Changes to a nanobody against ribosomal protein bS16

The target is small ribosomal subunit protein bS16: MAVKVRLLRGGRKGSPCYSIVAAASSSPRDGKFFEKLGVYHPMLKSENEKRFVVDEARVLHWFSCGAQPTDRVIKLLLNAKFALPEKIQKKWNLKMTKKTNKPKKKEKTA

The starting nanobody, numbered sequentially along its chain, is: EVQLVESGGGVVQPGGSLRLSCVASRMDVSESMMAWYRQTPGNQRDWLATIEDDGDIYYADSVKGRFTVSRDNAKNTVYLQMNSLRPEDTALYYCRDDLYDYWGQGTLVTVSS

Predicted starting complex, target first:
Amino acid sequence: MAVKVRLLRGGRKGSPCYSIVAAASSSPRDGKFFEKLGVYHPMLKSENEKRFVVDEARVLHWFSCGAQPTDRVIKLLLNAKFALPEKIQKKWNLKMTKKTNKPKKKEKTA
Amino acid sequence: EVQLVESGGGVVQPGGSLRLSCVASRMDVSESMMAWYRQTPGNQRDWLATIEDDGDIYYADSVKGRFTVSRDNAKNTVYLQMNSLRPEDTALYYCRDDLYDYWGQGTLVTVSS
């Protein structure tokens, strides 16, 4: 069973609010999870420290257990200057390189 | 730098319709969580709708059934279709990248007879 670190949409009323959770990859988006790792309040300004809050030690624990963050979580963690474990950072960097079309070198036909 | 430019605001009678556009540059609307907000004088900005990077869409109860959000990835544009407009919908409407906290300048919608 694969584990993901992902956003879980909270509250049906008022402003949008998300929890960062560790959950089985087969779980529904609004379903059960193993642990709540933090909160994300997109309505708050980026200067507000409460906009994105995670328990760093618990996040790192789940990463050490092989949990994979979704792209959305990676973007939030990097925006918050969170130091990703080397393996996750390298995988992300490679993915971003492939997205932005690699520089083409001139190649001679054989 | 990232720019979000709203357009399509104007004056409309109650019961009328408007379509707002948000054209993004220097970012990809399909890779982010794009949202619409509105603000009346003296009040905080109210969340209206969100379209997530995976295409899931959420609405505030006050606009559900009347407003529809959509996205055209080829034009890097997010839309807000507003139907059955009411005087209380009069506000400055903002497009926002919720993930990275970029705001547009806003487009004014006035619902008045």
């Amino acid at each position: 069973m694969a584990v993901k670190v992902r956003l879980l949409r909270g509250g049906r009323k008022g402003s949008p609010c998300y929890s960062i959770v560790a959950a089985a990859s087969s779980s529904p988006r609004d379903g059960k999870f193993f642990e709540k790792l933090g909160v994300y309040h997109p309505m708050l300004k980026s200067e507000n420290e409460k906009r994105f809050v995670v328990d760093e030690a618990r996040v790192l624990h789940w990463f050490s257990c092989g949990a994979q963050p979704t792209d959305r979580v990676i973007k939030l963690l990097l925006n918050a200057k969170f130091a990703l474990p080397e393996k996750i950072q390298k995988k992300w960097n490679l993915k971003m390189t492939k997205k932005t079309n690699k520089p083409k070198k001139k190649e001679k036909t054989a | 730098e990232v720019q979000l430019v709203e357009s399509g605001g104007g004056v409309v009678q109650p019961g009328g319709s408007l379509r707002l556009s948000c054209v993004a540059s220097r970012m990809d609307v399909s890779e982010s969580m794009m949202a619409w907000y509105r603000q009346t004088p003296g009040n905080q900005r109210d969340w209206l709708a969100t379209i997530e990077d995976d295409g899931d869409i959420y609405y505030a109860d006050s606009v559900k059934g009347r407003f529809t959000v959509s996205r055209d990835n080829a034009k890097n544009t997010v839309y807000l279709q507003m139907n059955s407009l009411r005087p209380e919908d009069t506000a400055l409407y903002y497009c926002r990248d919720d993930l990275y906290d970029y705001w547009g300048q806003g487009t004014l919608v006035t619902v008045s007879s």

All structures here are computed, and the effect of each change is inferred from a model's assessment of the interface, not measured.

1. In the binder's CDR3, Arg96 hydrogen-bonds to the backbone of target Pro42 and Leu44 and rests against Met43, with the like charge of target Arg51 nearby. What does p.Arg96Leu do?

Result: The change is predicted to be very harmful, and the model cannot place the mutant reliably. Leucine removes the like charge, but its side chain cannot donate hydrogen bonds, which probably matters more.

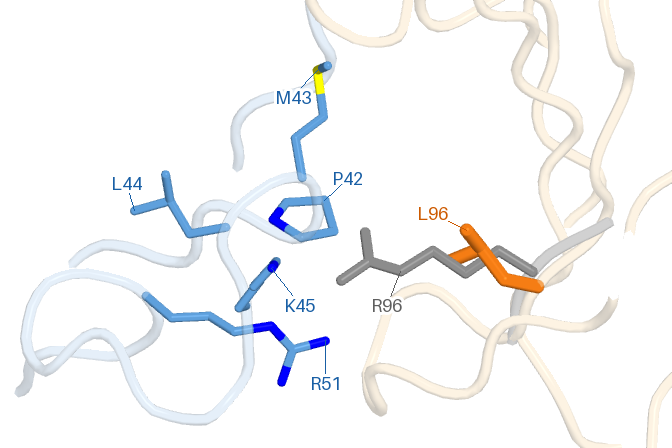
The change p.Arg96Leu, laid onto the parent's pose near target Pro42, Met43, Leu44 and Arg51, with the old side chain gray, the new one orange and target residues blue. Each close-up shows one of several predicted models, with close polar atoms joined by dashes; the text follows the consensus of the predictions, so the two can differ.

2. Binder Asp98, also in CDR3, makes backbone hydrogen bonds with target Tyr40 and Arg51 and touches Pro42. How does p.Asp98Leu fare?

Result: By the model, this mutant is far less likely to bind. Leucine keeps the same contacts, so they do not explain the drop. Losing a negative charge near target Arg51 may contribute.

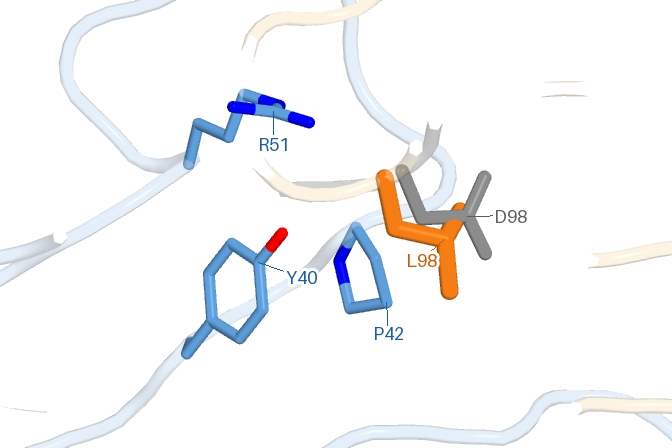
The change p.Asp98Leu, with target Tyr40, Pro42 and Arg51.

3. In CDR2, binder Asp53 forms a salt bridge with target Arg72. What follows from p.Asp53Arg?

Result: The prediction is strongly unfavorable, with no dependable binding position. The salt bridge partner is gone, and a positive side chain probably adds repulsion from target Arg72.

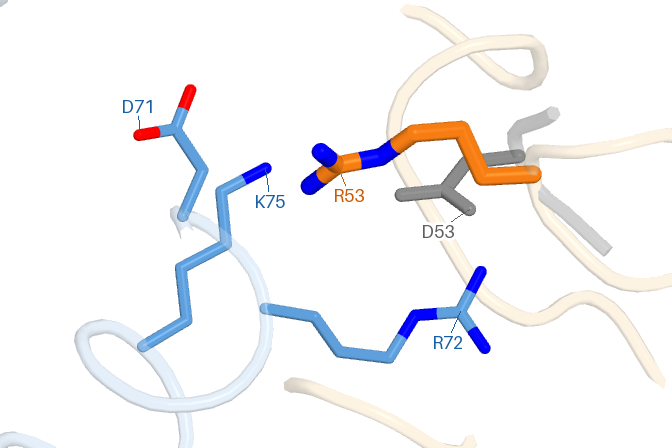
The change p.Asp53Arg, with target Asp71, Arg72 and Lys75.

4. Binder Leu99 in CDR3 lies against Lys75 and Leu76 on a target helix. What happens with p.Leu99Ser?

Result: Binding becomes much less likely in the model, which finds no convincing arrangement of the chains. Serine is presumably too small and polar to cover target Leu76 and the hydrocarbon stem of Lys75.

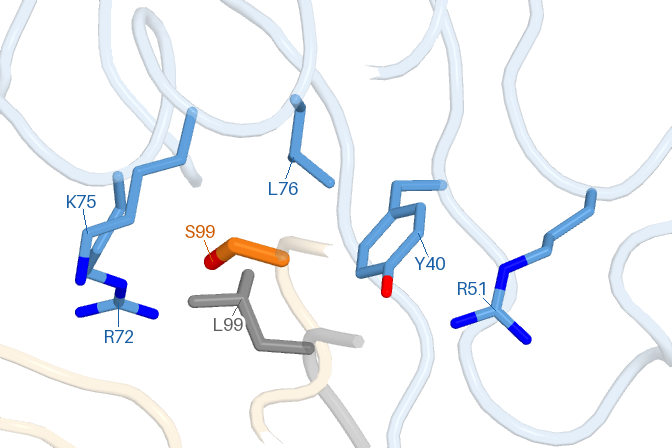
The change p.Leu99Ser, with target Tyr40, Arg72, Lys75 and Leu76.

5. Binder Asp56 in CDR2 pairs its charge with Arg29 in a target loop. What is the effect of p.Asp56Phe?

Result: The change is predicted to be helpful, and this mutant becomes the parent sequence. Phe56 lies against target Arg29, and binder Asp61 gains contact with target Lys13. An aromatic ring suits arginine's flat, charged end, and binder Glu52 and Asp54 already offer Arg29 negative partners, so the lost salt bridge may have been dispensable.

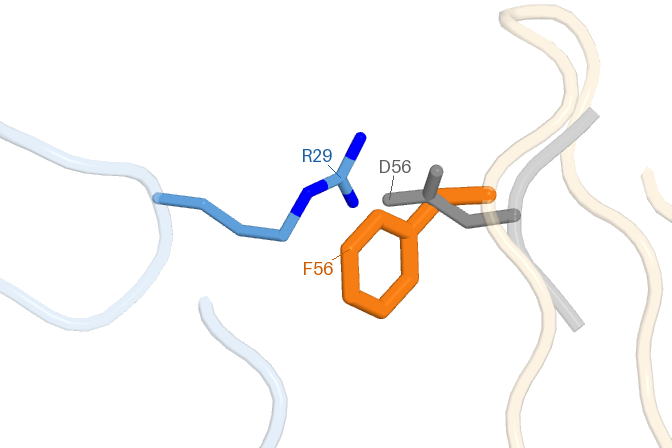
The change p.Asp56Phe, with target Arg29.

6. Binder Arg96 still bonds to the backbone of target Pro42 and Leu44, touching Met43 and sitting close to Arg51. How does p.Arg96Lys compare?

Result: This mutant is more likely to bind, by the model, and becomes the parent sequence, carrying Phe56 with it. Lys96 keeps the bond to target Pro42 and stays near Arg51, but gives up Leu44 and Met43. Binder Asp101 now leans on target Arg51 and less on Ser46. Lysine, unlike leucine, remains a hydrogen-bond donor, and its slimmer tip may let Asp101 settle better.

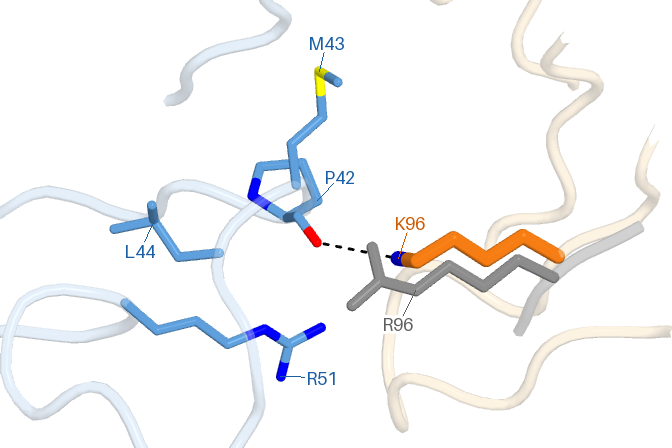
The change p.Arg96Lys, with target Pro42, Met43, Leu44 and Arg51.

7. With Phe56 and Lys96 in place, binder Asp98 retains its backbone bonds with target Tyr40 and Arg51 and its contact with Pro42. What does p.Asp98Leu do in this setting?

Result: Once again it is predicted to be very harmful. The local contacts survive, although binder Asp61 loses its contact and salt bridge with target Lys13. The repeated drop suggests that aspartate supplies something beyond those local contacts, perhaps charge or support for the loop's shape.

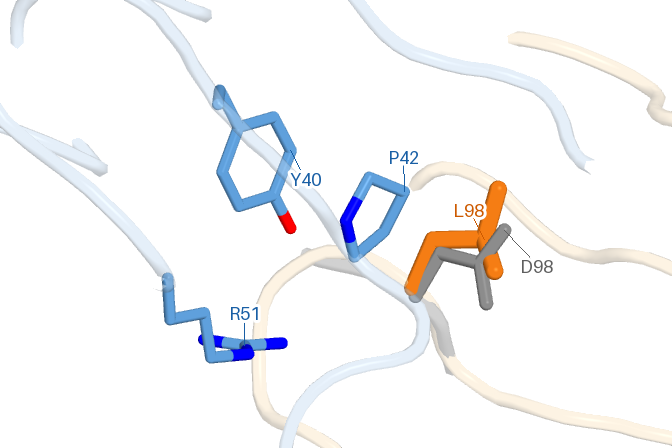
The change p.Asp98Leu in the updated parent sequence, with target Tyr40, Pro42 and Arg51.

8. Binder Asp101 in CDR3 touches target Lys45 and Arg51 and hydrogen-bonds to the side chain and backbone of Ser46. What comes of p.Asp101Asn?

Result: The model finds the change harmless but no improvement, so the parent sequence stays. Asn101 hydrogen-bonds to target Ser46, Arg51 and the backbone of Leu44, and still rests on Arg51. A neutral polar group of similar size apparently serves as well as the acid.

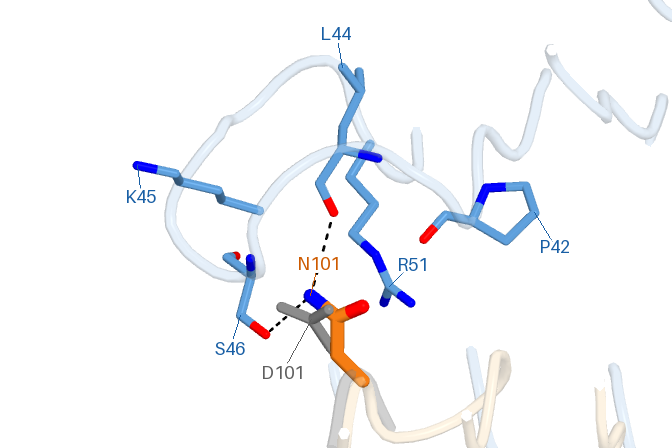
The change p.Asp101Asn, with target Leu44, Lys45, Ser46 and Arg51.

9. Binder Thr50 in CDR2 only grazes Arg9 and Tyr18 on the target's strands. Where does p.Thr50Leu lead?

Result: The mutant is predicted to be far less likely to bind. Leu50 meets target Pro16 and Pro42, and the binder shifts. Some contacts form, including binder Met33 with target Tyr40, but binder Glu31 loses its salt bridge to Lys75, and binder Tyr37 and Trp47 leave Met43 and Arg9, respectively. The extra bulk probably pushes the binder out of its fit.

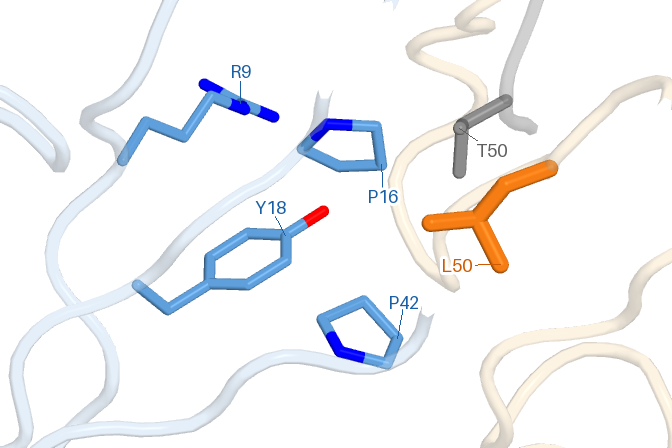
The change p.Thr50Leu, with target Arg9, Pro16, Tyr18 and Pro42.

10. Binder Glu52 in CDR2 hydrogen-bonds to target Tyr18, forms salt bridges with Arg29 and Arg72, and lies against the latter. What does p.Glu52Lys bring?

Result: Severe harm is predicted, and the model no longer settles on a trustworthy complex. Lysine cannot replace the salt bridges and would probably be repelled by both target arginines.

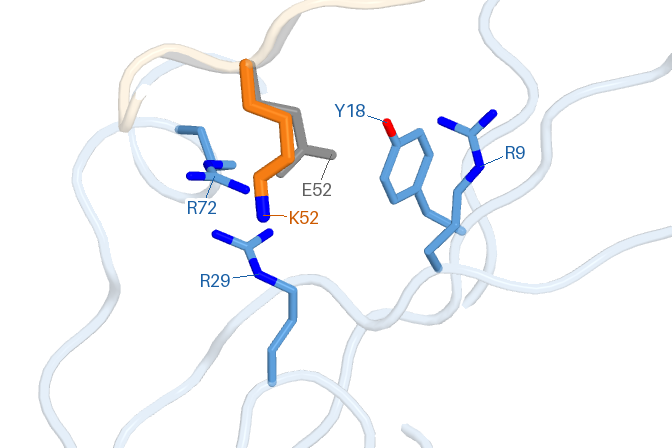
The change p.Glu52Lys, laid onto the parent's pose near target Arg9, Tyr18, Arg29 and Arg72.

11. Binder Asp101 sits against target Lys45 and Arg51 while hydrogen-bonding to Ser46. How does p.Asp101Gly turn out?

Result: By the model, binding is much less likely. Gly101 scarcely reaches target Ser46 and Arg51, and a new backbone bond between binder Leu99 and target Tyr40 does not compensate. Since asparagine is tolerated, the likely need is a hydrogen-bonding side chain, charged or not. Glycine may also loosen the loop.

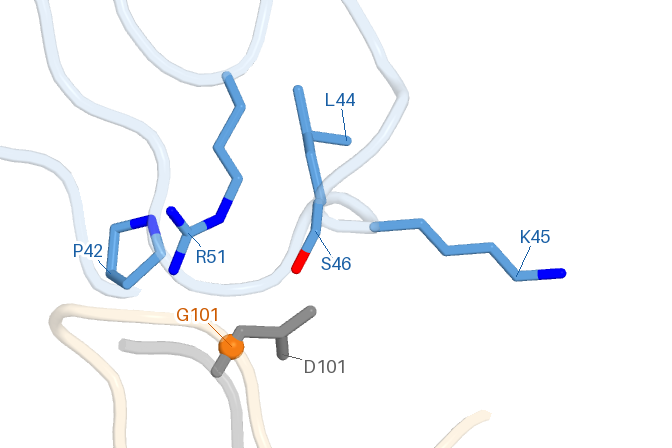
The change p.Asp101Gly, with target Lys45, Ser46 and Arg51.

12. Binder Tyr58 in CDR2 rests against target Arg9. What is the consequence of p.Tyr58Arg?

Result: This change is predicted to be highly harmful. Arg58 instead touches target Pro16 and bonds to the backbone of Gly10. Binder Glu52 and Phe56 switch from target Arg29 to Arg9, while binder Trp47 loses Arg9. Replacing the ring with a like charge seems to rearrange the whole patch.

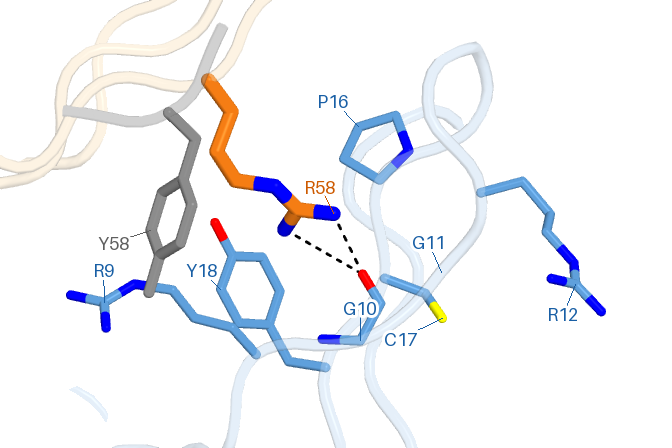
The change p.Tyr58Arg, with target Arg9, Gly10, Pro16 and Tyr18.

13. Binder Asp98 meets target Tyr40 and Arg51 through backbone bonds and touches Pro42. What about p.Asp98Glu?

Result: The model makes this mutant less likely to bind, though the drop is smaller than with leucine. Glu98 keeps the same contacts. Binder Asp53 and Asp101 gain packing with target Arg72 and Ser46, respectively, but Asp101 loses its bond to the Ser46 side chain, and binder Asp61 parts from target Lys13. Both charge and short length may matter here.

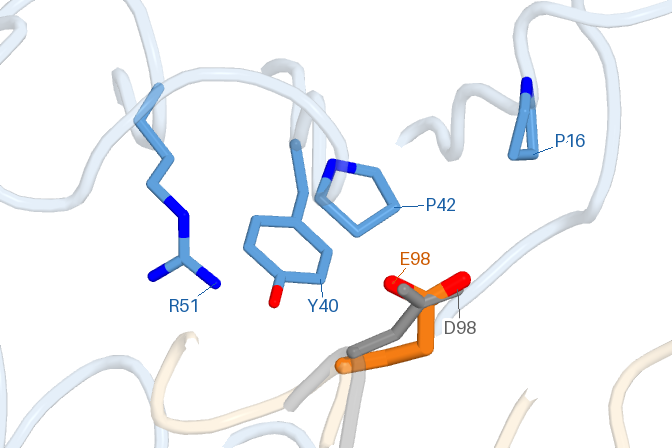
The change p.Asp98Glu, with target Pro16, Tyr40, Pro42 and Arg51.

14. Binder Asp28 in CDR1 has no lasting contact with the target. What does the model make of p.Asp28Asn?

Result: The change is predicted to be harmless, with no gain, and is not kept. Asn28 likewise makes no consistent contact, which probably explains the tolerance. Binder Glu31 loses its salt bridge to target Lys75 at no evident cost.

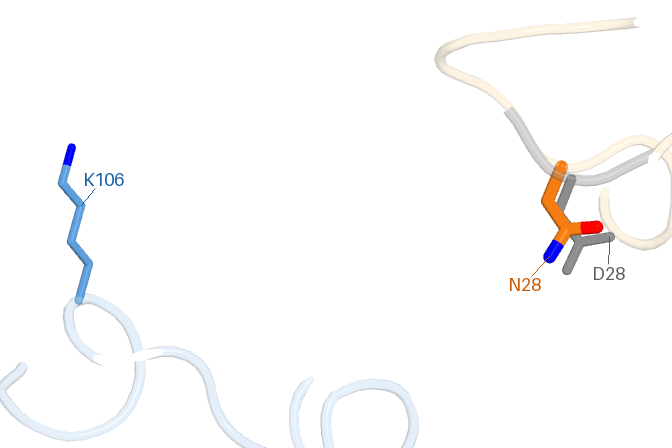
The change p.Asp28Asn, with target Lys106.

15. The ring of binder Tyr58 lies on target Arg9. How does p.Tyr58Ser perform?

Result: Binding is far less likely, according to the model. Ser58 hardly reaches target Arg9, and packing against target Arg72 passes from binder Glu52 to Asp53. Serine adds no positive charge, so losing the broad contact with Arg9 appears costly in itself.

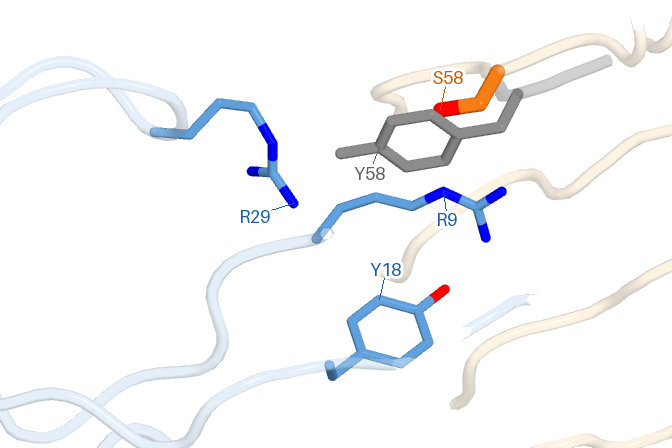
The change p.Tyr58Ser, with target Arg9, Tyr18 and Arg29.

16. Binder Asp53 holds a salt bridge to target Arg72. What happens with p.Asp53Pro?

Result: The change is predicted to be very harmful, leaving the binder's position uncertain. Proline may distort CDR2, but, like arginine, it also removes the acid facing target Arg72, the simplest explanation for both outcomes.

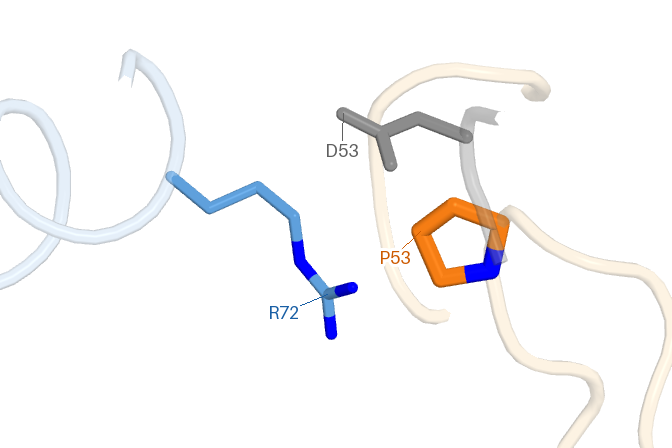
The change p.Asp53Pro, with target Arg72.

17. Binder Tyr58 contacts target Arg9 with an uncharged side chain. What does p.Tyr58Glu do?

Result: The mutant is less likely to bind, by the model, though it suffers less than those with serine or arginine. Glu58 touches target Arg9 and forms a salt bridge with it. Binder Trp47 gains a backbone bond to target Gly14, and binder Asp53 pairs with target Lys75 but nears the like-charged Asp71. Binder Glu52 loses its bond to target Tyr18, and binder Asp61 its salt bridge to Lys13. Opposite charge seems only a partial substitute for the ring.

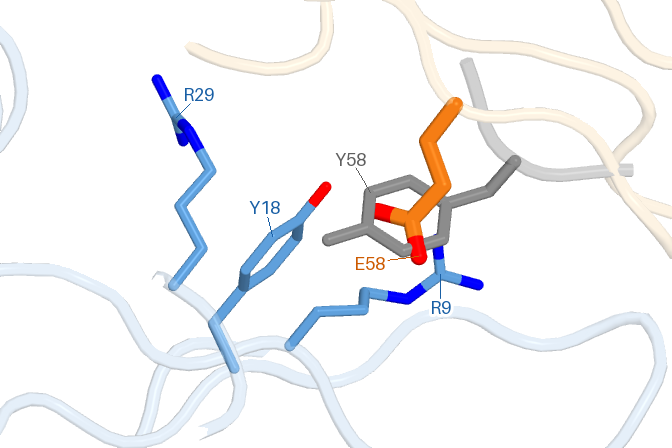
The change p.Tyr58Glu, with target Arg9, Tyr18 and Arg29.

The best design overall carries p.Asp56Phe and p.Arg96Lys. It is predicted to be more likely to bind than the starting nanobody, with moderate confidence in the interface.

Its sequence is: EVQLVESGGGVVQPGGSLRLSCVASRMDVSESMMAWYRQTPGNQRDWLATIEDDGFIYYADSVKGRFTVSRDNAKNTVYLQMNSLRPEDTALYYCKDDLYDYWGQGTLVTVSS

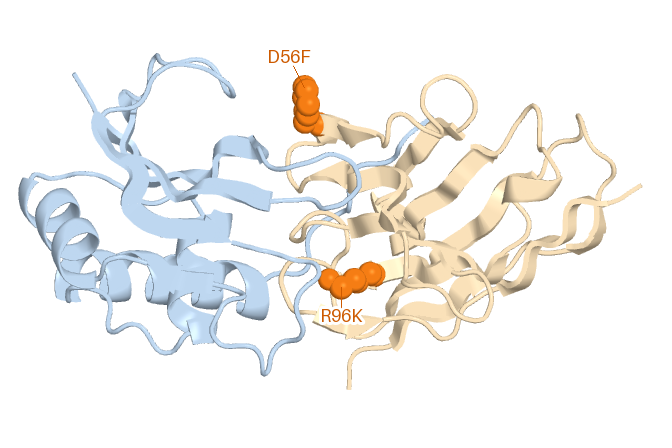
The final complex, with the target pale blue, the binder pale orange and the changed side chains, Phe56 and Lys96, as orange spheres.

What does this target want from a binder? The predictions favor a CDR2 that meets the target's arginines with both acids and rings. Binder Glu52 and Asp53 supply negative charge, both toward target Arg72 and Glu52 also toward Arg29, while binder Phe56 and Tyr58 lie against target Arg29 and Arg9. A salt bridge is not automatically the better contact, since the ring is preferred to the acid tried at both 56 and 58.

In the binder's CDR3, the predictions favor lysine at 96 as a donor to the backbone of target Pro42, aspartate at 98, hydrophobic leucine at 99 against target Lys75 and Leu76, and aspartate or asparagine at 101 for bonding to target Ser46. Binder Glu31, Met33, Tyr37, Trp47, Asp54 and Asp61 also contact the target, but their preferences are untested.

The predictions argue against positive charge at binder positions 52, 53 and 58, proline at 53, added bulk at 50, leucine at 96, leucine or glutamate at 98, and very small residues at 58, 99 and 101.